Scientist: The target is a DUF3293 domain-containing protein from Rhodocyclales: MVKTSELEVAYKATTYRVYLSGGICDLRIGQACEALRCWLETADCEQFSIITAYNPGSQPTDEAINAERQAQLECELLEGNYEPYAGQNVPDSDAWPVEESCFVPDLGPEDACALAEDYGQNAVISGGADGVPHLVWIEASEK

The starting minibinder is: RRIARRRRGGRRTRDERIAWIRAKLRRLAEDARRASPDEREQRYDRGNAALFKRILAYAERVRR

Structure prediction before any mutation:
Amino acid sequence: MVKTSELEVAYKATTYRVYLSGGICDLRIGQACEALRCWLETADCEQFSIITAYNPGSQPTDEAINAERQAQLECELLEGNYEPYAGQNVPDSDAWPVEESCFVPDLGPEDACALAEDYGQNAVISGGADGVPHLVWIEASEK
Amino acid sequence: RRIARRRRGGRRTRDERIAWIRAKLRRLAEDARRASPDEREQRYDRGNAALFKRILAYAERVRR
Repeated sequence: MVKTSELEVAYKATTYRVYLSGGICDLRIGQACEALRCWLETADCEQFSIITAYNPGSQPTDEAINAERQAQLECELLEGNYEPYAGQNVPDSDAWPVEESCFVPDLGPEDACALAEDYGQNAVISGGADGVPHLVWIEASEK
Repeated sequence: RRIARRRRGGRRTRDERIAWIRAKLRRLAEDARRASPDEREQRYDRGNAALFKRILAYAERVRR
């Protein structure tokens, strides 16, 4: 796990855009989104995660490689009976790349971290029924 | 211990995943046809159609 204050600042200075059936929601870490809360309530969903396979280790990576990795991650979600929704991680600064991501209802933080770790990620976003997204750092320990 | 699974023993086969993706794309296309122009600009189906087209292309290439 590579947690740095630079990464934490960057992840918090990012809009997590998700394309839900009730409309597009722009999420910020630590901030409630009423549209998301309502969507979760209607879907009878008590938790969610946002994950990506883009740019492992926060290192810029070729778009074709990123797209293939993301498709693989999304296919794994479908195999496990999750339904991913399209998303984009849009940093406030152009010093960080825009990344495709997915919003995954019912995926909890522990399982989200385990899955994203296989794709070399540092963190995921997870939240509960209150519609507040939280940054969750991935532990690289094998204990 | 239940890593990326929503439920035990209920995983989809490759053919079931492909069929599910195709059905989802059909539903997204139907929803888009019924939407007004302004609703289409804000609808989730544009982003999700691209997502599921990418997943479908991948799923058709792999054996599992």

Every structure and binding outcome here is a prediction from modeled complexes, not a measurement.

What's the verdict on A4V+R54V+Y58R in the binder?

Colleague: Unfavourable, with far weaker predicted binding and no reliable pose. In the starting design's second helix, R54 forms a salt bridge with target E74, and Y58 lies against target E68, A71, Q72 and C75. Losing that charge and ring probably matters more than changing the peripheral A4.

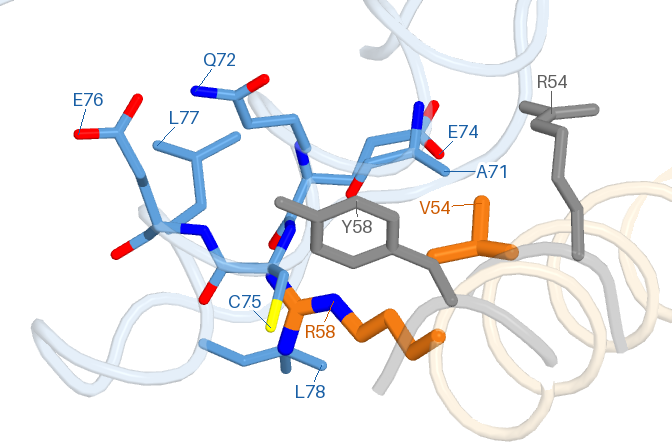
Y58R and R54V overlaid on the starting pose near target A71, E74 and C75, with old side chains gray, new ones orange and target residues blue. These views use one predicted model apiece and draw its polar contacts as dashes; the description keeps to bonds found in a majority of the models.

Scientist: Suppose someone swaps in R11K+R12Y+R64T. Is that an upgrade?

Colleague: No, a predicted downgrade. In the binder's opening loop, K11 loses the salt bridge to target E79, and Y12 drops the hydrogen bonds to the target backbone at L78 and E79. Position 64 makes no lasting contact either way.

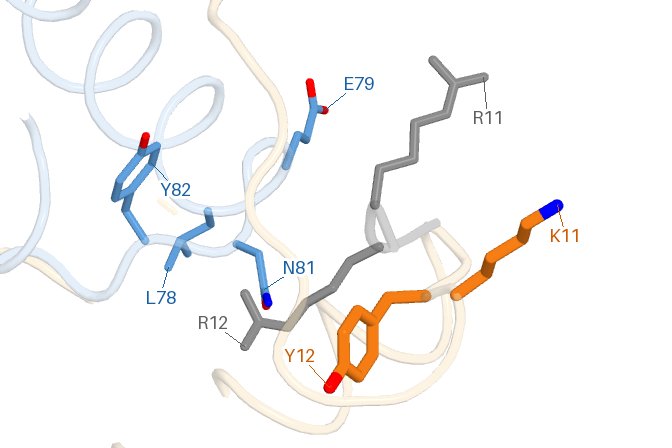
R12Y and R11K beside target L78, E79 and N81.

Scientist: How would R11H+I55F change the interaction?

Colleague: It would weaken it greatly in the prediction, leaving no dependable pose. Histidine is a poor substitute for R11's charge at target E79, and phenylalanine may crowd the spot I55 fills against target E74, C75 and L78.

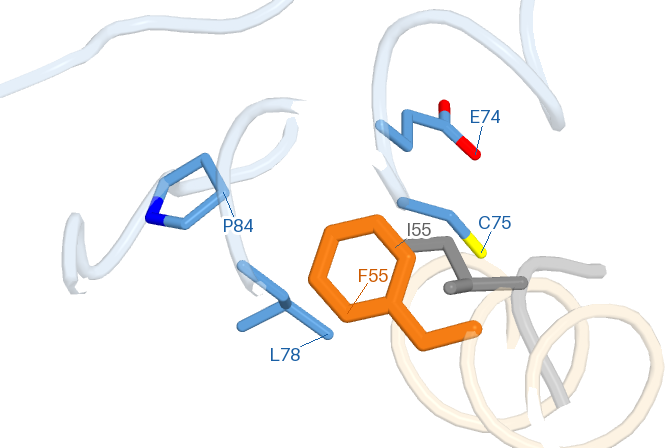
I55F near target E74, C75 and L78.

Scientist: What's the verdict on F52S+R61V?

Colleague: Much weaker predicted binding, with no convincing placement. Serine gives up the ring resting on target P84, and valine can't form a salt bridge with target E68. Either could be responsible.

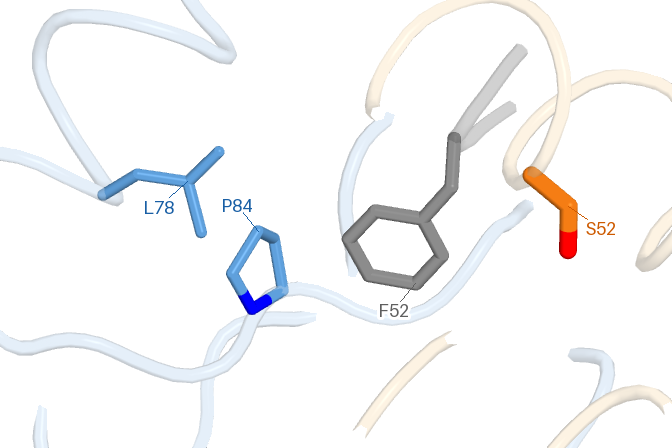
F52S near target L78 and P84.

Scientist: Would G9E+G47A be an upgrade?

Colleague: Yes, a predicted upgrade, and it becomes the current lead. G47 only grazes the target, whereas alanine's methyl settles against target Y19 and may also steady the second helix. E9 makes no consistent contact, though the swaps' effects aren't separated.

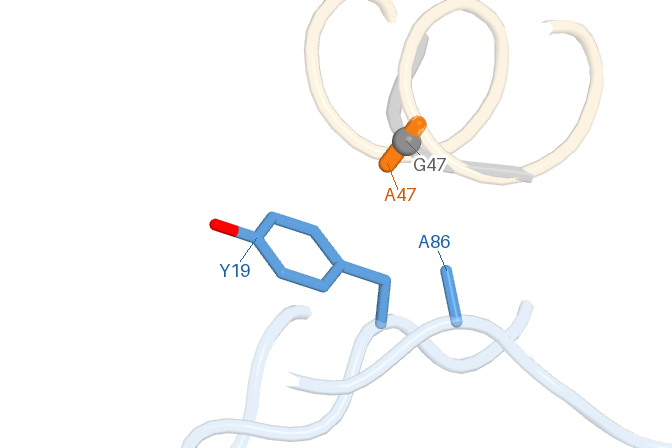
G47A beside target Y19 and A86.

Scientist: How would R8Q+I21W change things?

Colleague: Predicted binding weakens sharply. In the first helix, W21 reaches target C75 as well as L78, but the pose shifts and binder R17 and W20 lose L78. That suggests too much bulk. Position 8 stays marginal.

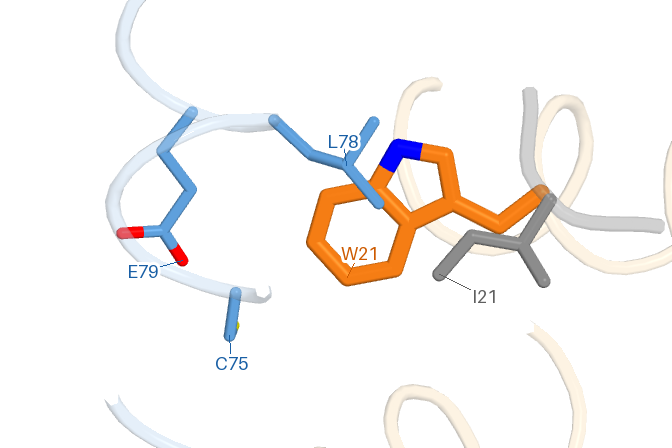
I21W near target C75, L78 and E79.

Scientist: What's the verdict on R12N+W20N?

Colleague: Strongly unfavourable for predicted binding. N12 loses the hydrogen bonds to target L78, E79 and N81, and N20 abandons target L78 and E83. Asparagine seems too short for either job.

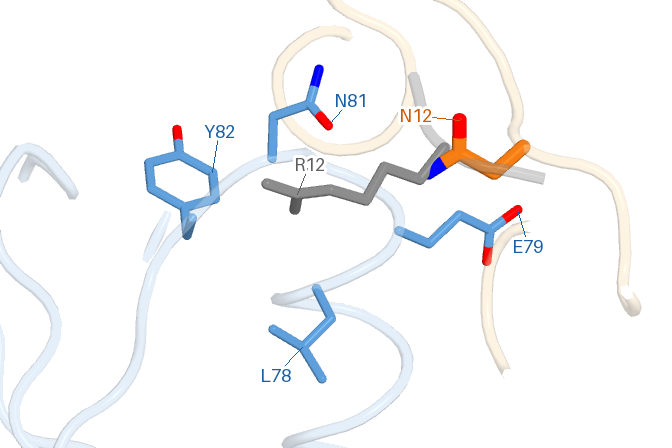
R12N beside target L78, E79 and N81.

Scientist: Suppose we take R5L+R12K. An upgrade?

Colleague: Yes, in the prediction, and it's now the current lead. L5 rests on target G80, where arginine had no stable contact. K12 loses the hydrogen bond to target L78 but keeps those to E79 and N81. Binder R2 also pairs with target E79, and binder I3 meets target L77 and Y82, so the whole loop may sit better.

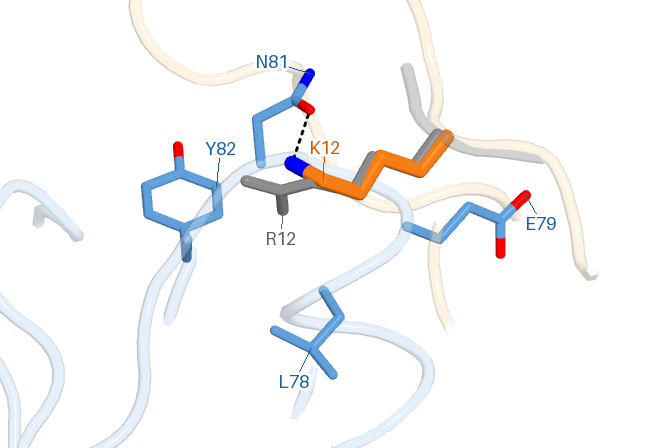
R12K beside target L78, E79 and N81.

Scientist: How would K12Q+Y58T affect the interaction?

Colleague: It's expected to weaken it. Uncharged Q12 loses the hydrogen bonds to target E79 and N81. T58 still touches target A71 and Q72 but no longer spans to E68 and C75.

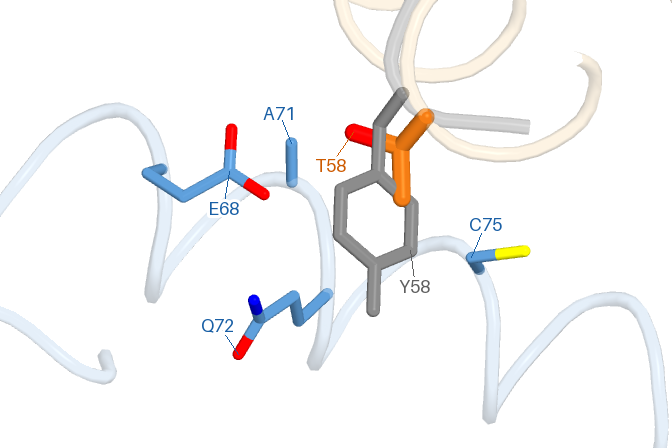
Y58T facing target E68, A71, Q72 and C75.

Scientist: And the verdict on A4F+E9R+R54A?

Colleague: Far weaker predicted binding, with a shifted pose. A54 loses the salt bridge to target E74. F4 finds no partner, R9 gives up the hold E9 has by now on target N81, and binder I3 leaves target L77 and Y82. Both helix and loop suffer, so the cause is unclear.

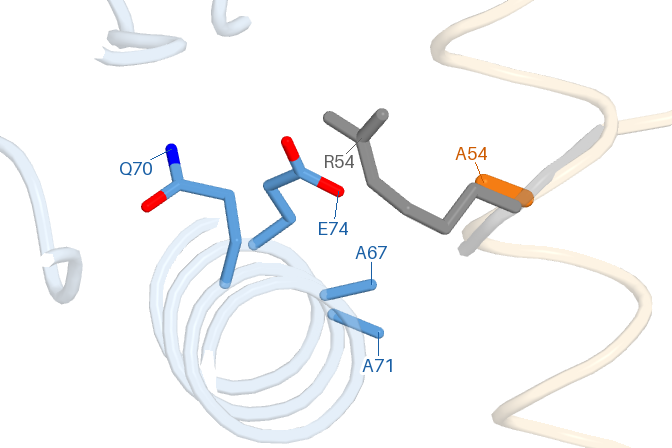
R54A facing target A67, A71 and E74.

Scientist: Would R17F+Y44D be an upgrade?

Colleague: No, a predicted downgrade. F17 keeps arginine's contacts with target C75, L78 and E79, but offers that glutamate no positive charge. D44 retains target Y19 while losing L20 and S21, a surface a ring probably covers better.

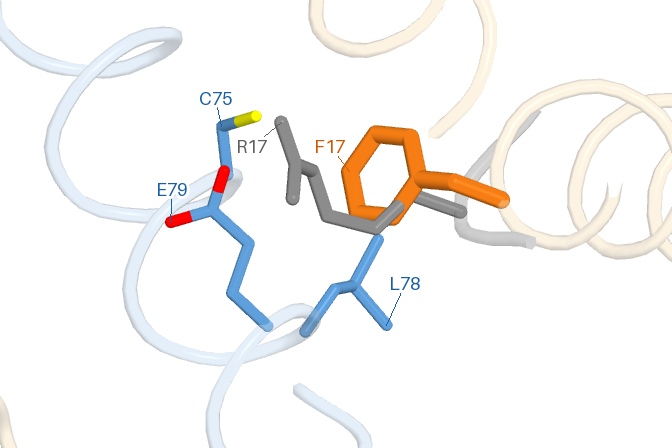
R17F near target C75, L78 and E79.

Scientist: What would L5I+Y58F do to the interaction?

Colleague: Little in the prediction, so the current lead stays. I5 only brushes target G80, while F58 preserves tyrosine's contacts with target E68, A71, Q72 and C75. The hydroxyl appears dispensable.

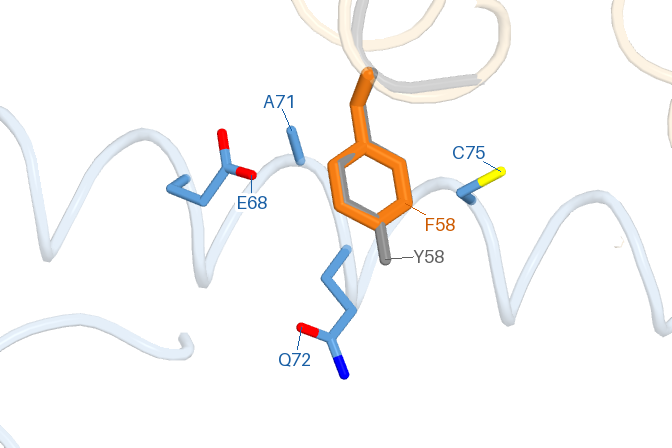
Y58F facing target E68, A71, Q72 and C75.

Scientist: What's the verdict on A4P+R6Y+Y58L?

Colleague: Unfavourable, with weaker predicted binding. Y6 loses arginine's salt bridge to target D106 and its hydrogen bonds to target G80 and N81. L58, like threonine, misses target E68 and C75. P4 has no sustained contact.

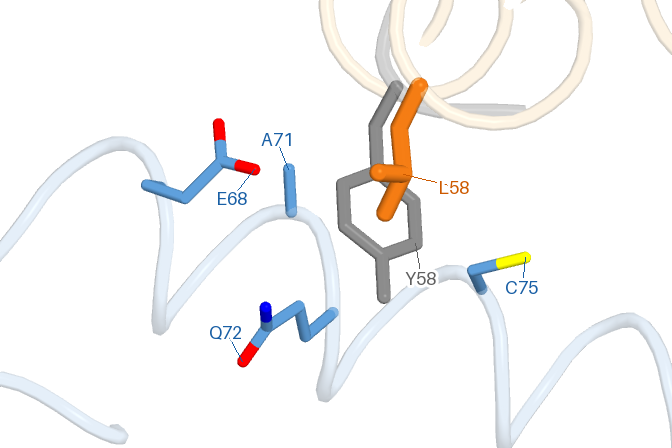
Y58L facing target E68, A71, Q72 and C75.

Scientist: Suppose someone tries A4P+L51M. An upgrade?

Colleague: No, more of a wash in the prediction, so neither is kept. P4 touches target D111, and flexible M51 adds target P84 to leucine's contacts with E74, Y85 and A86. Losses elsewhere, including binder R7's salt bridge to target D106, may offset that.

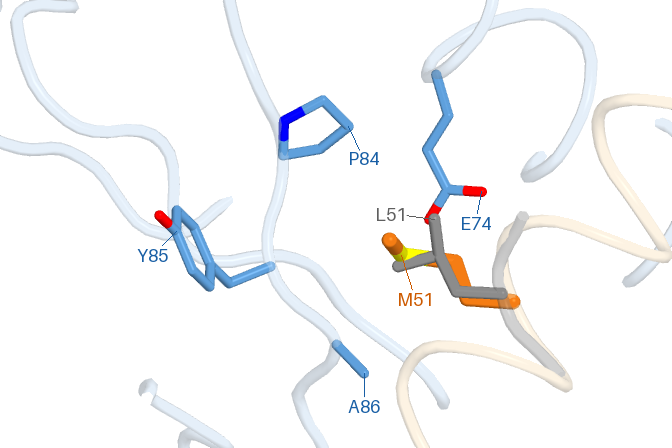
L51M among target E74, P84, Y85 and A86.

Scientist: How would R17K+I21K change the interaction?

Colleague: Predicted binding falls steeply, and no trustworthy pose emerges. Both positions normally cover target L78. K17 keeps the charge, but K21 puts a new one against that leucine, which seems the likelier problem.

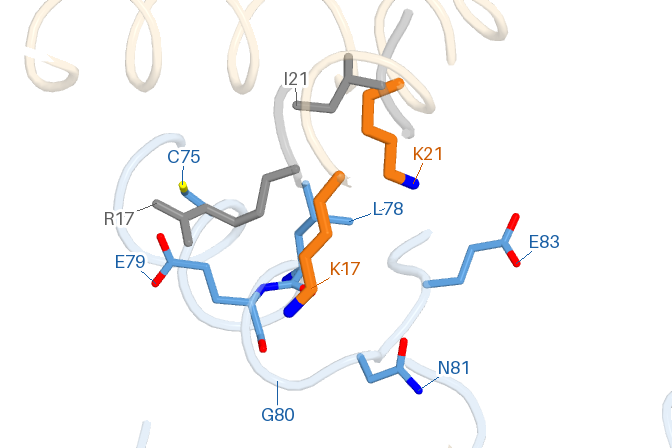
R17K and I21K near target C75, L78 and E79.

Scientist: What's the verdict on W20Y+R40D+L51M?

Colleague: Favourable: predicted binding improves, and this mutant becomes the current lead. Y20 keeps target L78 but releases E83, which now pairs with binder R6 instead of K24. D40 lies against target I24, which arginine only skimmed, and M51 again reaches target P84. L51M brought no net gain alongside A4P, so the other swaps may contribute, but none is isolated.

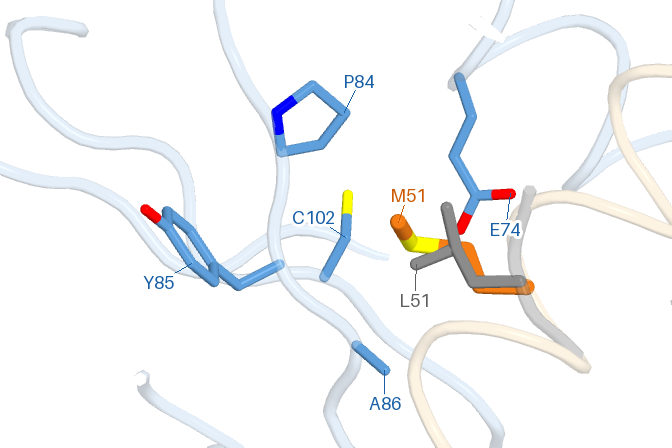
L51M among target E74, P84, Y85 and A86.

Scientist: Which design comes out best overall?

Colleague: That one, carrying R5L+G9E+R12K+W20Y+R40D+G47A+L51M. Its modeled interface is confident, and its predicted binding is far better than the starting design's.

Its sequence is: RRIALRRREGRKTRDERIAYIRAKLRRLAEDARRASPDEDEQRYDRANAAMFKRILAYAERVRR

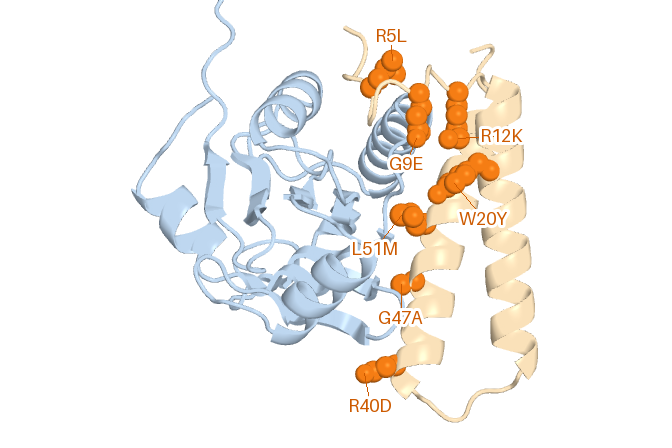
The final complex, with the target pale blue, the binder pale orange and side chains that differ from the start as orange spheres.

Scientist: So what does this target want from a binder?

Colleague: The predictions favor close nonpolar packing flanked by positive charges, though every mutant combines swaps, so individual preferences are inferences.

Along the target helix bearing C75 and L78, they favor aliphatic side chains at binder 21 and 55, and aromatic rings at 20 and 58. Arginines at binder 54 and 61 pair with target E74 and E68, while R17 lies against target E79.

In the loop, they favor binder R6 against target D106, R11 beside target E79, and lysine or arginine at 12, preserving the backbone hydrogen bond to that glutamate.

Around target Y19 and A86, they favor binder Y44, A47 and leucine or methionine at 51. Binder N48, never varied, hydrogen-bonds to the target backbone there.

They argue against extra bulk at binder 21 or 55, charge at 21, losing the rings at 20, 44, 52 or 58, and removing the arginines that pair with the target's acidic residues.